Researcher: The target is a bacterial antitoxin VbhA domain-containing protein.

Target sequence: MSPASTSTHPADTYEDILAALSPQERRLVHDVVVSGAIEGYTPDRESVARLADLASGKITGDQYRAELLASVRHHAQP

Starting minibinder: MREEIIKEFDKFIEKLKNYDNVSPDEIEREVIKVIELAVDEFDPKDLNILKFFSQHLHKGGKITKKMAERIIRLMERERDKFRRRQ

This is the structural model for those sequences.
Amino acid sequence: MSPASTSTHPADTYEDILAALSPQERRLVHDVVVSGAIEGYTPDRESVARLADLASGKITGDQYRAELLASVRHHAQP
Amino acid sequence: MREEIIKEFDKFIEKLKNYDNVSPDEIEREVIKVIELAVDEFDPKDLNILKFFSQHLHKGGKITKKMAERIIRLMERERDKFRRRQ
Repeated sequence: MSPASTSTHPADTYEDILAALSPQERRLVHDVVVSGAIEGYTPDRESVARLADLASGKITGDQYRAELLASVRHHAQP
Repeated sequence: MREEIIKEFDKFIEKLKNYDNVSPDEIEREVIKVIELAVDEFDPKDLNILKFFSQHLHKGGKITKKMAERIIRLMERERDKFRRRQ
């Protein structure tokens, strides 16, 4: 029996985040993640976690938007 | 002004329609500008997809036809909603 993965970069995975959600919350987050991934880009853990926090009510929509914008500005460094 | 914002959305859409002739760095700069203008206007799911796209470009990812079409449809839907709110 072999493990399905031997990745050493757990920060780039998000299955534990999805597993912690209720079935309804997981469906919402999963639909966005799958929809994005179908086109060949890889969802980053930070973005999945933020969306999960929104879906589960840990953050408000306003907080989600502020955090998303801050993330975009941080990663746009020359 | 809302008309100037719509112009920026349309500029991004046109660059995606012609992605073969635009550098990925330029498209990355444009999507970041779009996110800044759209952050309070677009549905969170659509913002998240634009964020994924910006991250993909930042990492040196290539733009495919399906990817461009998906982002174009997203932008057209959200731009039309933005325009109708007035």

Modeller: All structures and outcomes here are computed predictions, untested by experiment.

Researcher: Binder His58 hydrogen-bonds to target His75's backbone, and binder Met67 rests on target Glu39 and Tyr41. Is His58Phe with Met67His neutral?

Modeller: No, it's predicted to be detrimental, so the starting design remains our template. Phe58 packs on His75 without the hydrogen bond, while His67 bonds to Glu39's backbone. Either change could be responsible.

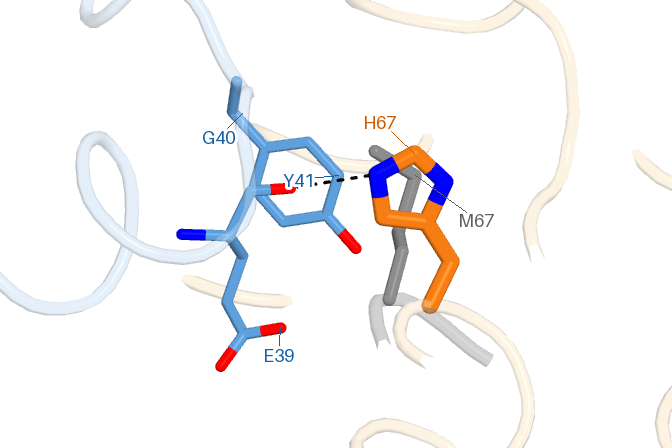
Met67His beside target Glu39 and Tyr41, with the old side chain gray, the new orange and target residues blue. Dashes in these pictures mark polar contacts in a single prediction; a bond that most other predictions lack is treated as absent in the text.

Researcher: Binder Phe52 lies against target Tyr41, Pro43 and Ser47. How does Phe52Trp with His58Glu bind?

Modeller: About like the template, in the model. Trp52 covers more surface and hydrogen-bonds to target Asp44 and Ser47, but Glu58 only grazes His75. Gains and losses may cancel.

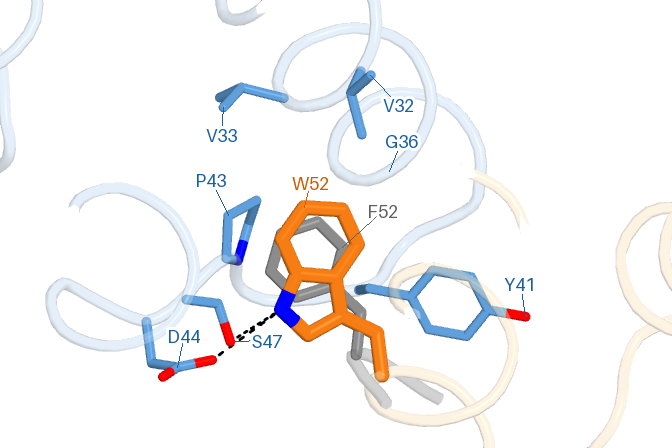
Phe52Trp near target Tyr41, Pro43, Asp44 and Ser47.

Researcher: Binder Val39 contacts target Arg65 and Leu69, Lys66 brushes target Glu39, and Arg70 hydrogen-bonds to target Ser35. Would Val39Asp, Lys66Trp and Arg70Gln strengthen the grip?

Modeller: No, the predicted grip is far weaker, with no reliable binding arrangement. Placing a charge beside Leu69 and removing positive charges near Glu39 are both plausible costs.

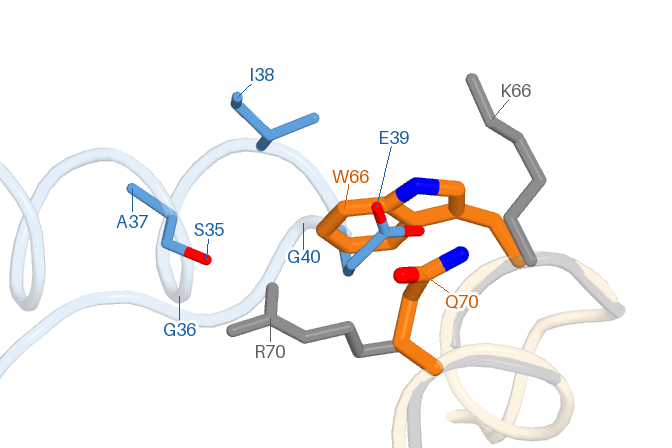
Lys66Trp and Arg70Gln overlaid on the template's pose, near target Ser35 and Glu39.

Researcher: Binder Phe53 has no consistent target partner. Can Phe53Met out-bind the template?

Modeller: No, the prediction is a tie. Methionine just skims target Tyr41, probably too lightly to matter.

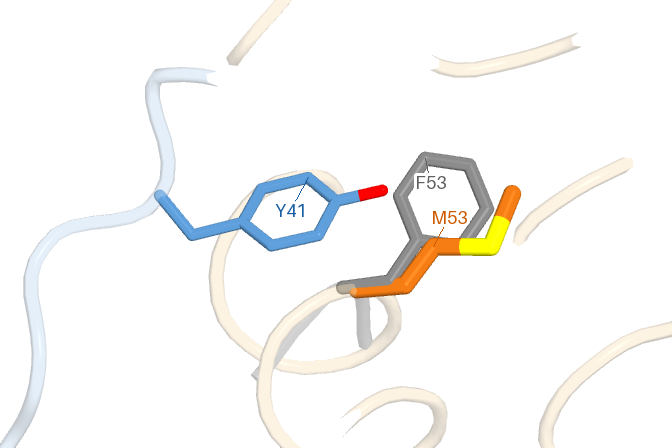
Phe53Met beside target Tyr41.

Researcher: Binder Ile32 touches target Val72 and Ala76, and Gln55 brushes target Asp44 and His75. What happens to affinity with Ile32Val, Gln55Lys and His58Trp?

Modeller: Predicted affinity holds steady. Lys55 forms salt bridges with target Asp44 and Glu46, and Trp58 leans on His75. However, the shorter valine loses Val72 and binder Lys51 trades Asp44 for Glu46, perhaps offsetting the gains.

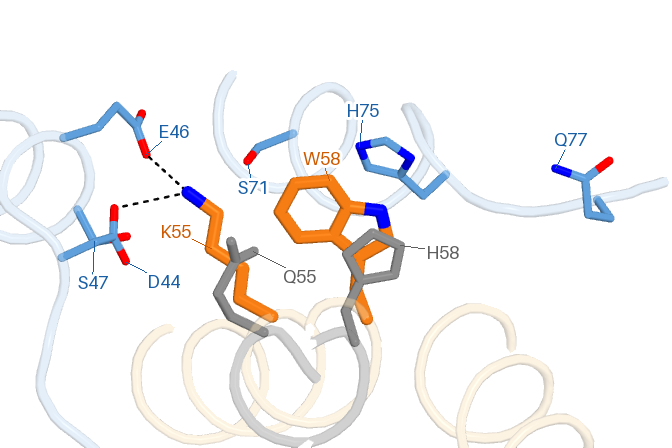
Gln55Lys and His58Trp near target Asp44, Glu46 and His75.

Researcher: Binder Glu36 touches target Leu69 and forms a salt bridge with Arg73, while binder Leu47 rests on target Arg65. Are Glu36Leu, Leu47Ile and Lys66Val neutral together?

Modeller: No, they're predicted to be very detrimental, leaving the binder's placement uncertain. Leucine cannot pair with Arg73's charge, though the other changes may also contribute.

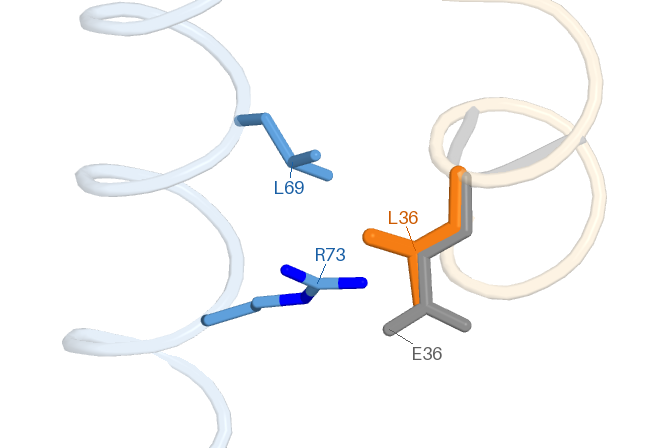
Glu36Leu overlaid on the template's pose, near target Leu69 and Arg73.

Researcher: Back to binder Met67, against target Glu39 and Tyr41. How does Met67Tyr compare?

Modeller: Modelled binding matches the template's. Tyrosine keeps Glu39, and binder Gln55 picks up Tyr41 in its place, so contacts seem merely rearranged.

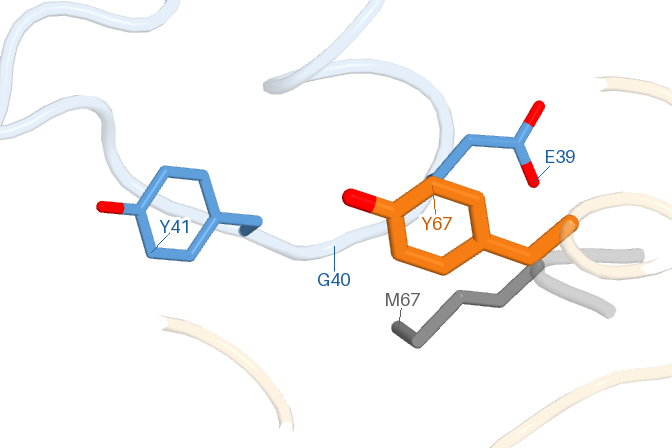
Met67Tyr beside target Glu39 and Tyr41.

Researcher: Would His58Lys, replacing the binder's partner for target His75, tighten the hold?

Modeller: No, predicted binding stays roughly where it was. Lysine makes the same backbone hydrogen bond, suggesting histidine's ring is dispensable.

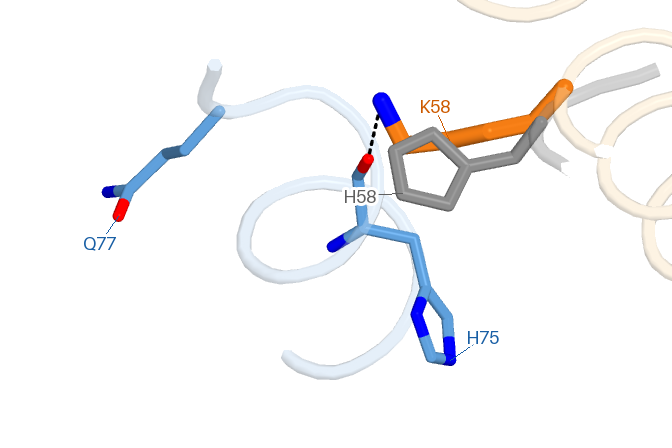
His58Lys near target His75 and Gln77.

Researcher: Binder Asn48, in the third helix, touches target Val32 and hydrogen-bonds to Tyr64. Can Asn48Phe beat the template?

Modeller: Yes, it's predicted to, and it becomes the new template. The ring settles among target Val32, Val33, Pro43, Ser47, Val48 and Leu51. Filling this largely hydrophobic pocket apparently outweighs the lost hydrogen bond.

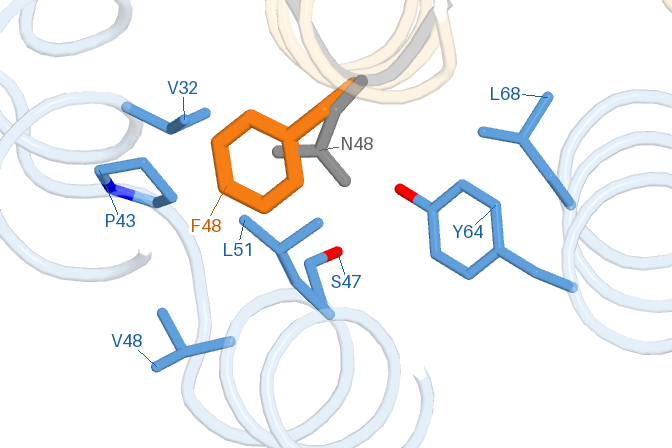
Asn48Phe among target Val32, Pro43, Ser47, Val48 and Leu51.

Researcher: Binder Glu36 still pairs with target Arg73, and Ile49 and Arg70 contact target Ser35. What do Glu36Ile, Ile49Leu and Arg70Ser do to affinity?

Modeller: Predicted affinity falls sharply. Ile36 retains packing without the salt bridge, Leu49 hardly meets the target, and Ser70 has no steady partner. Losing polar anchors at both ends of the interface may explain it.

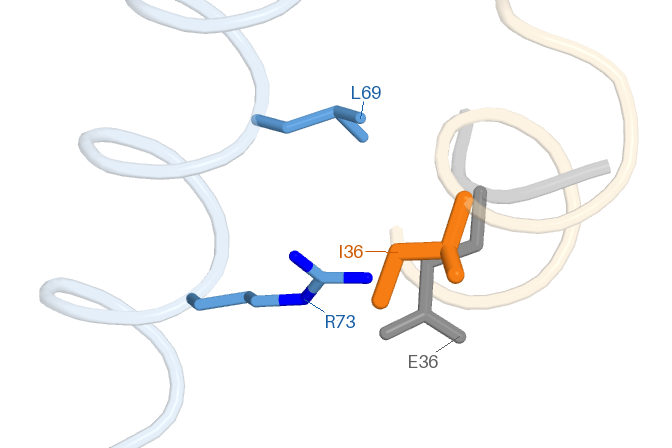
Glu36Ile beside target Leu69 and Arg73.

Researcher: Binder Phe48 fills the pocket by target Val32 and Leu51. Is Phe48Trp neutral?

Modeller: Yes, according to the prediction. Tryptophan keeps most pocket contacts and bonds to target Ser47's backbone, while binder Lys51 loses its bond to that serine. Either aromatic ring seems sufficient.

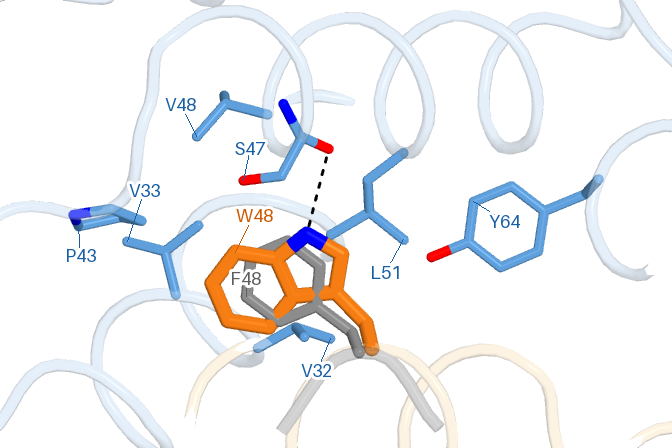
Phe48Trp among target Val32, Val33, Ser47 and Leu51.

Researcher: Binder Ile35 touches target Val72, Pro44 sits on target Leu54 and Tyr64, and Ser54 lacks a steady contact. How does a mutant with Ile35Leu, Pro44Ile and Ser54Tyr bind?

Modeller: Much like the template, by prediction. Leu35 and Ile44 keep the same partners. Tyr54 reaches target Val72 and His75, but packing lost elsewhere may cancel that.

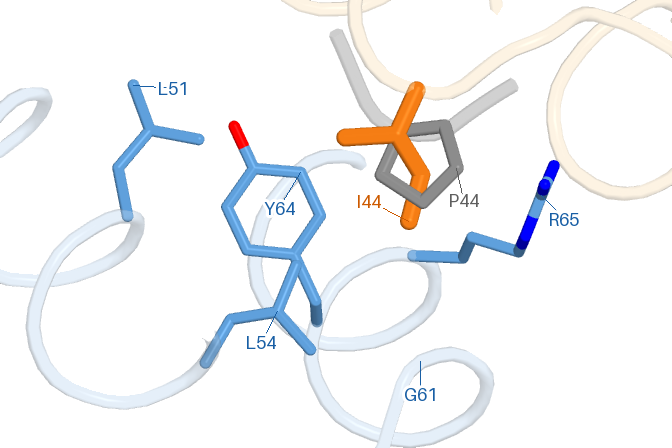
Pro44Ile near target Leu54, Tyr64 and Arg65.

Researcher: Binder Leu47 now touches target Arg65 and Leu68. Would Leu47Lys, with Glu36Leu and Arg70Glu at the Arg73 and Ser35 contacts, improve the grip?

Modeller: No, modelled binding is far weaker, and no dependable pose emerges. Possible causes include the missing salt bridge and like charges meeting: Lys47 near target Arg65, and Glu70 near target Glu39.

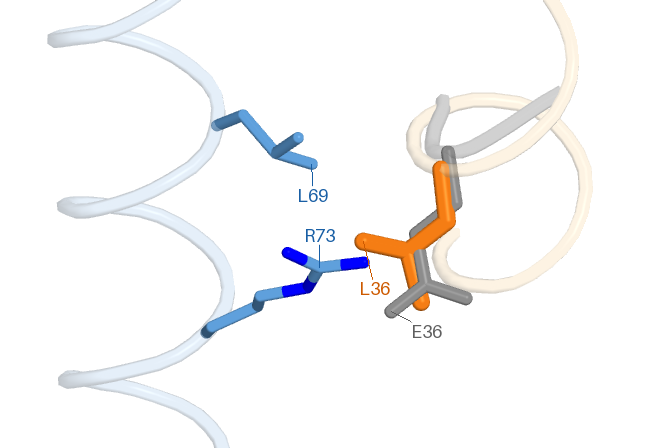
Glu36Leu overlaid on the template's pose, beside target Leu69 and Arg73.

Researcher: Binder Phe52 spreads across the target from Gly36 to Pro43, and Met67 touches target Ile38 and Glu39. Can Phe52Leu with Met67Gln out-bind the template?

Modeller: Yes, the prediction favors it, and both changes carry forward. Leu52 keeps Tyr41 and Pro43, Gln67 bonds to Glu39's backbone, and binder Arg70 gains a salt bridge with Glu39. The pair may fit this loop better, but His67 made that backbone bond too, so the bond alone is no explanation.

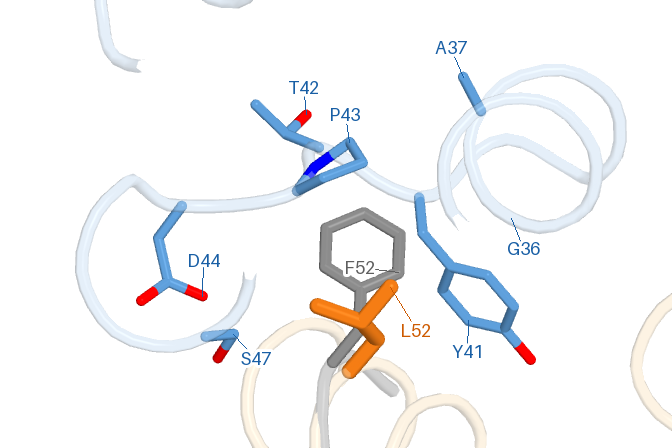
Phe52Leu near target Tyr41 and Pro43.

Researcher: Binder Phe42's backbone bonds to target Arg65, Leu47 contacts target Tyr64, Arg65 and Leu68, and Ile49 skims target Ser35, Gly36 and Tyr41. What happens with Phe42Trp, Leu47Tyr and Ile49Leu?

Modeller: Predicted affinity drops steeply. Tyr47 keeps its partners and Leu49 meets Tyr41, but binder positions 39 and 42 both lose Arg65. The larger rings may displace this stretch of backbone.

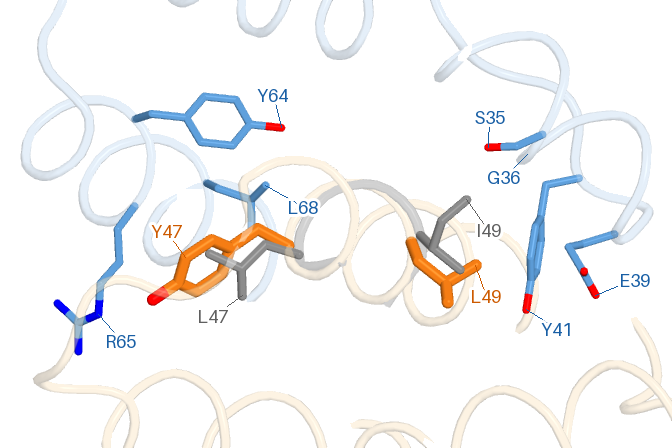
Leu47Tyr and Ile49Leu with target Tyr41, Tyr64, Arg65 and Leu68.

Researcher: Binder Asp40 grazes target Arg65, Pro44 contacts target Leu54, Tyr64 and Arg65, and Leu52 touches target Tyr41 and Pro43. Are Asp40Pro, Pro44Phe and Leu52Phe neutral?

Modeller: No, the predicted loss is large. Both phenylalanines add contacts, although position 44 loses its backbone bond to Tyr64. Proline may strain the second helix, but the contacts don't identify a cause.

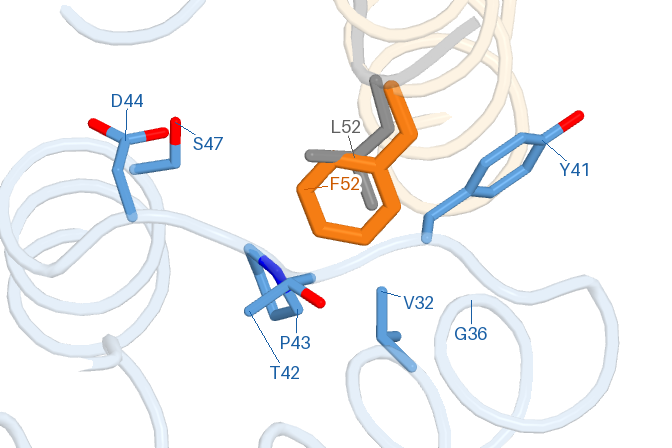
Leu52Phe near target Gly36, Tyr41 and Pro43.

Researcher: Binder Val39 touches target Arg65 and bonds to it through the backbone, Asp40 grazes it, and Lys66 rests on target Glu39. How does a mutant with Val39Tyr, Asp40Lys and Lys66Arg bind?

Modeller: More tightly in the model, so it becomes the template. Tyr39 gives up that bond but lies across target Arg65, Ala66 and Leu69. Arg66 adds a salt bridge with Glu39, while Lys40 remains peripheral. Broader packing and charge pairing probably help, though their shares are unknown.

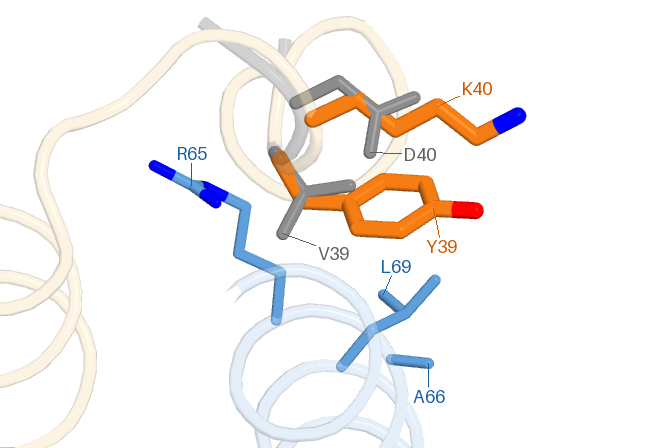
Val39Tyr and Asp40Lys near target Arg65, Ala66 and Leu69.

Researcher: Which design is best overall?

Modeller: That one, predicted to bind far better than the starting design. It carries Val39Tyr, Asp40Lys, Asn48Phe, Phe52Leu, Lys66Arg and Met67Gln.

Final sequence: MREEIIKEFDKFIEKLKNYDNVSPDEIEREVIKVIELAYKEFDPKDLFILKLFSQHLHKGGKITKRQAERIIRLMERERDKFRRRQ

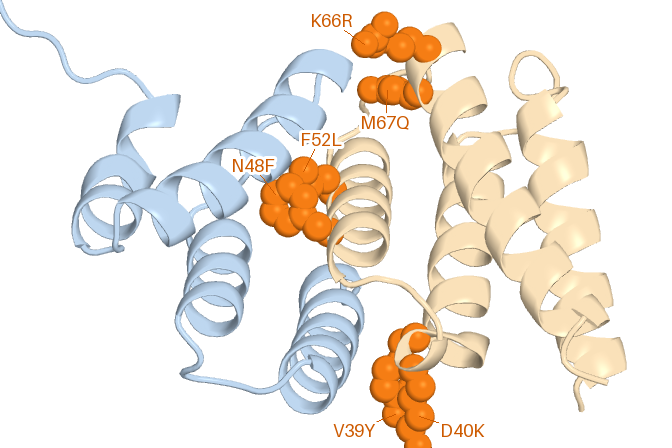
The final complex, with the target pale blue, the binder pale orange and changed side chains as orange spheres.

Researcher: What does this target want from a binder?

Modeller: The predictions most clearly favor an aromatic ring at binder position 48, in the pocket lined by target Val32, Val33 and Leu51. Hydrophobic side chains at 32, 35, 39, 44 and 47 cover the target's helix from Tyr64 to Val72, and Leu52 meets target Tyr41 and Pro43.

Around that core, they favor complementary polar groups: binder Glu36 facing target Arg73, Lys51 facing target Asp44, and Arg66, Gln67 and Arg70 around target Glu39. Positions 53 and 58 tolerate some variety.

They argue against replacing binder Glu36, Leu47 or Arg70: every mutant that did so fared far worse, though each carried other changes. Extra bulk or contacts alone bring no dependable predicted gain.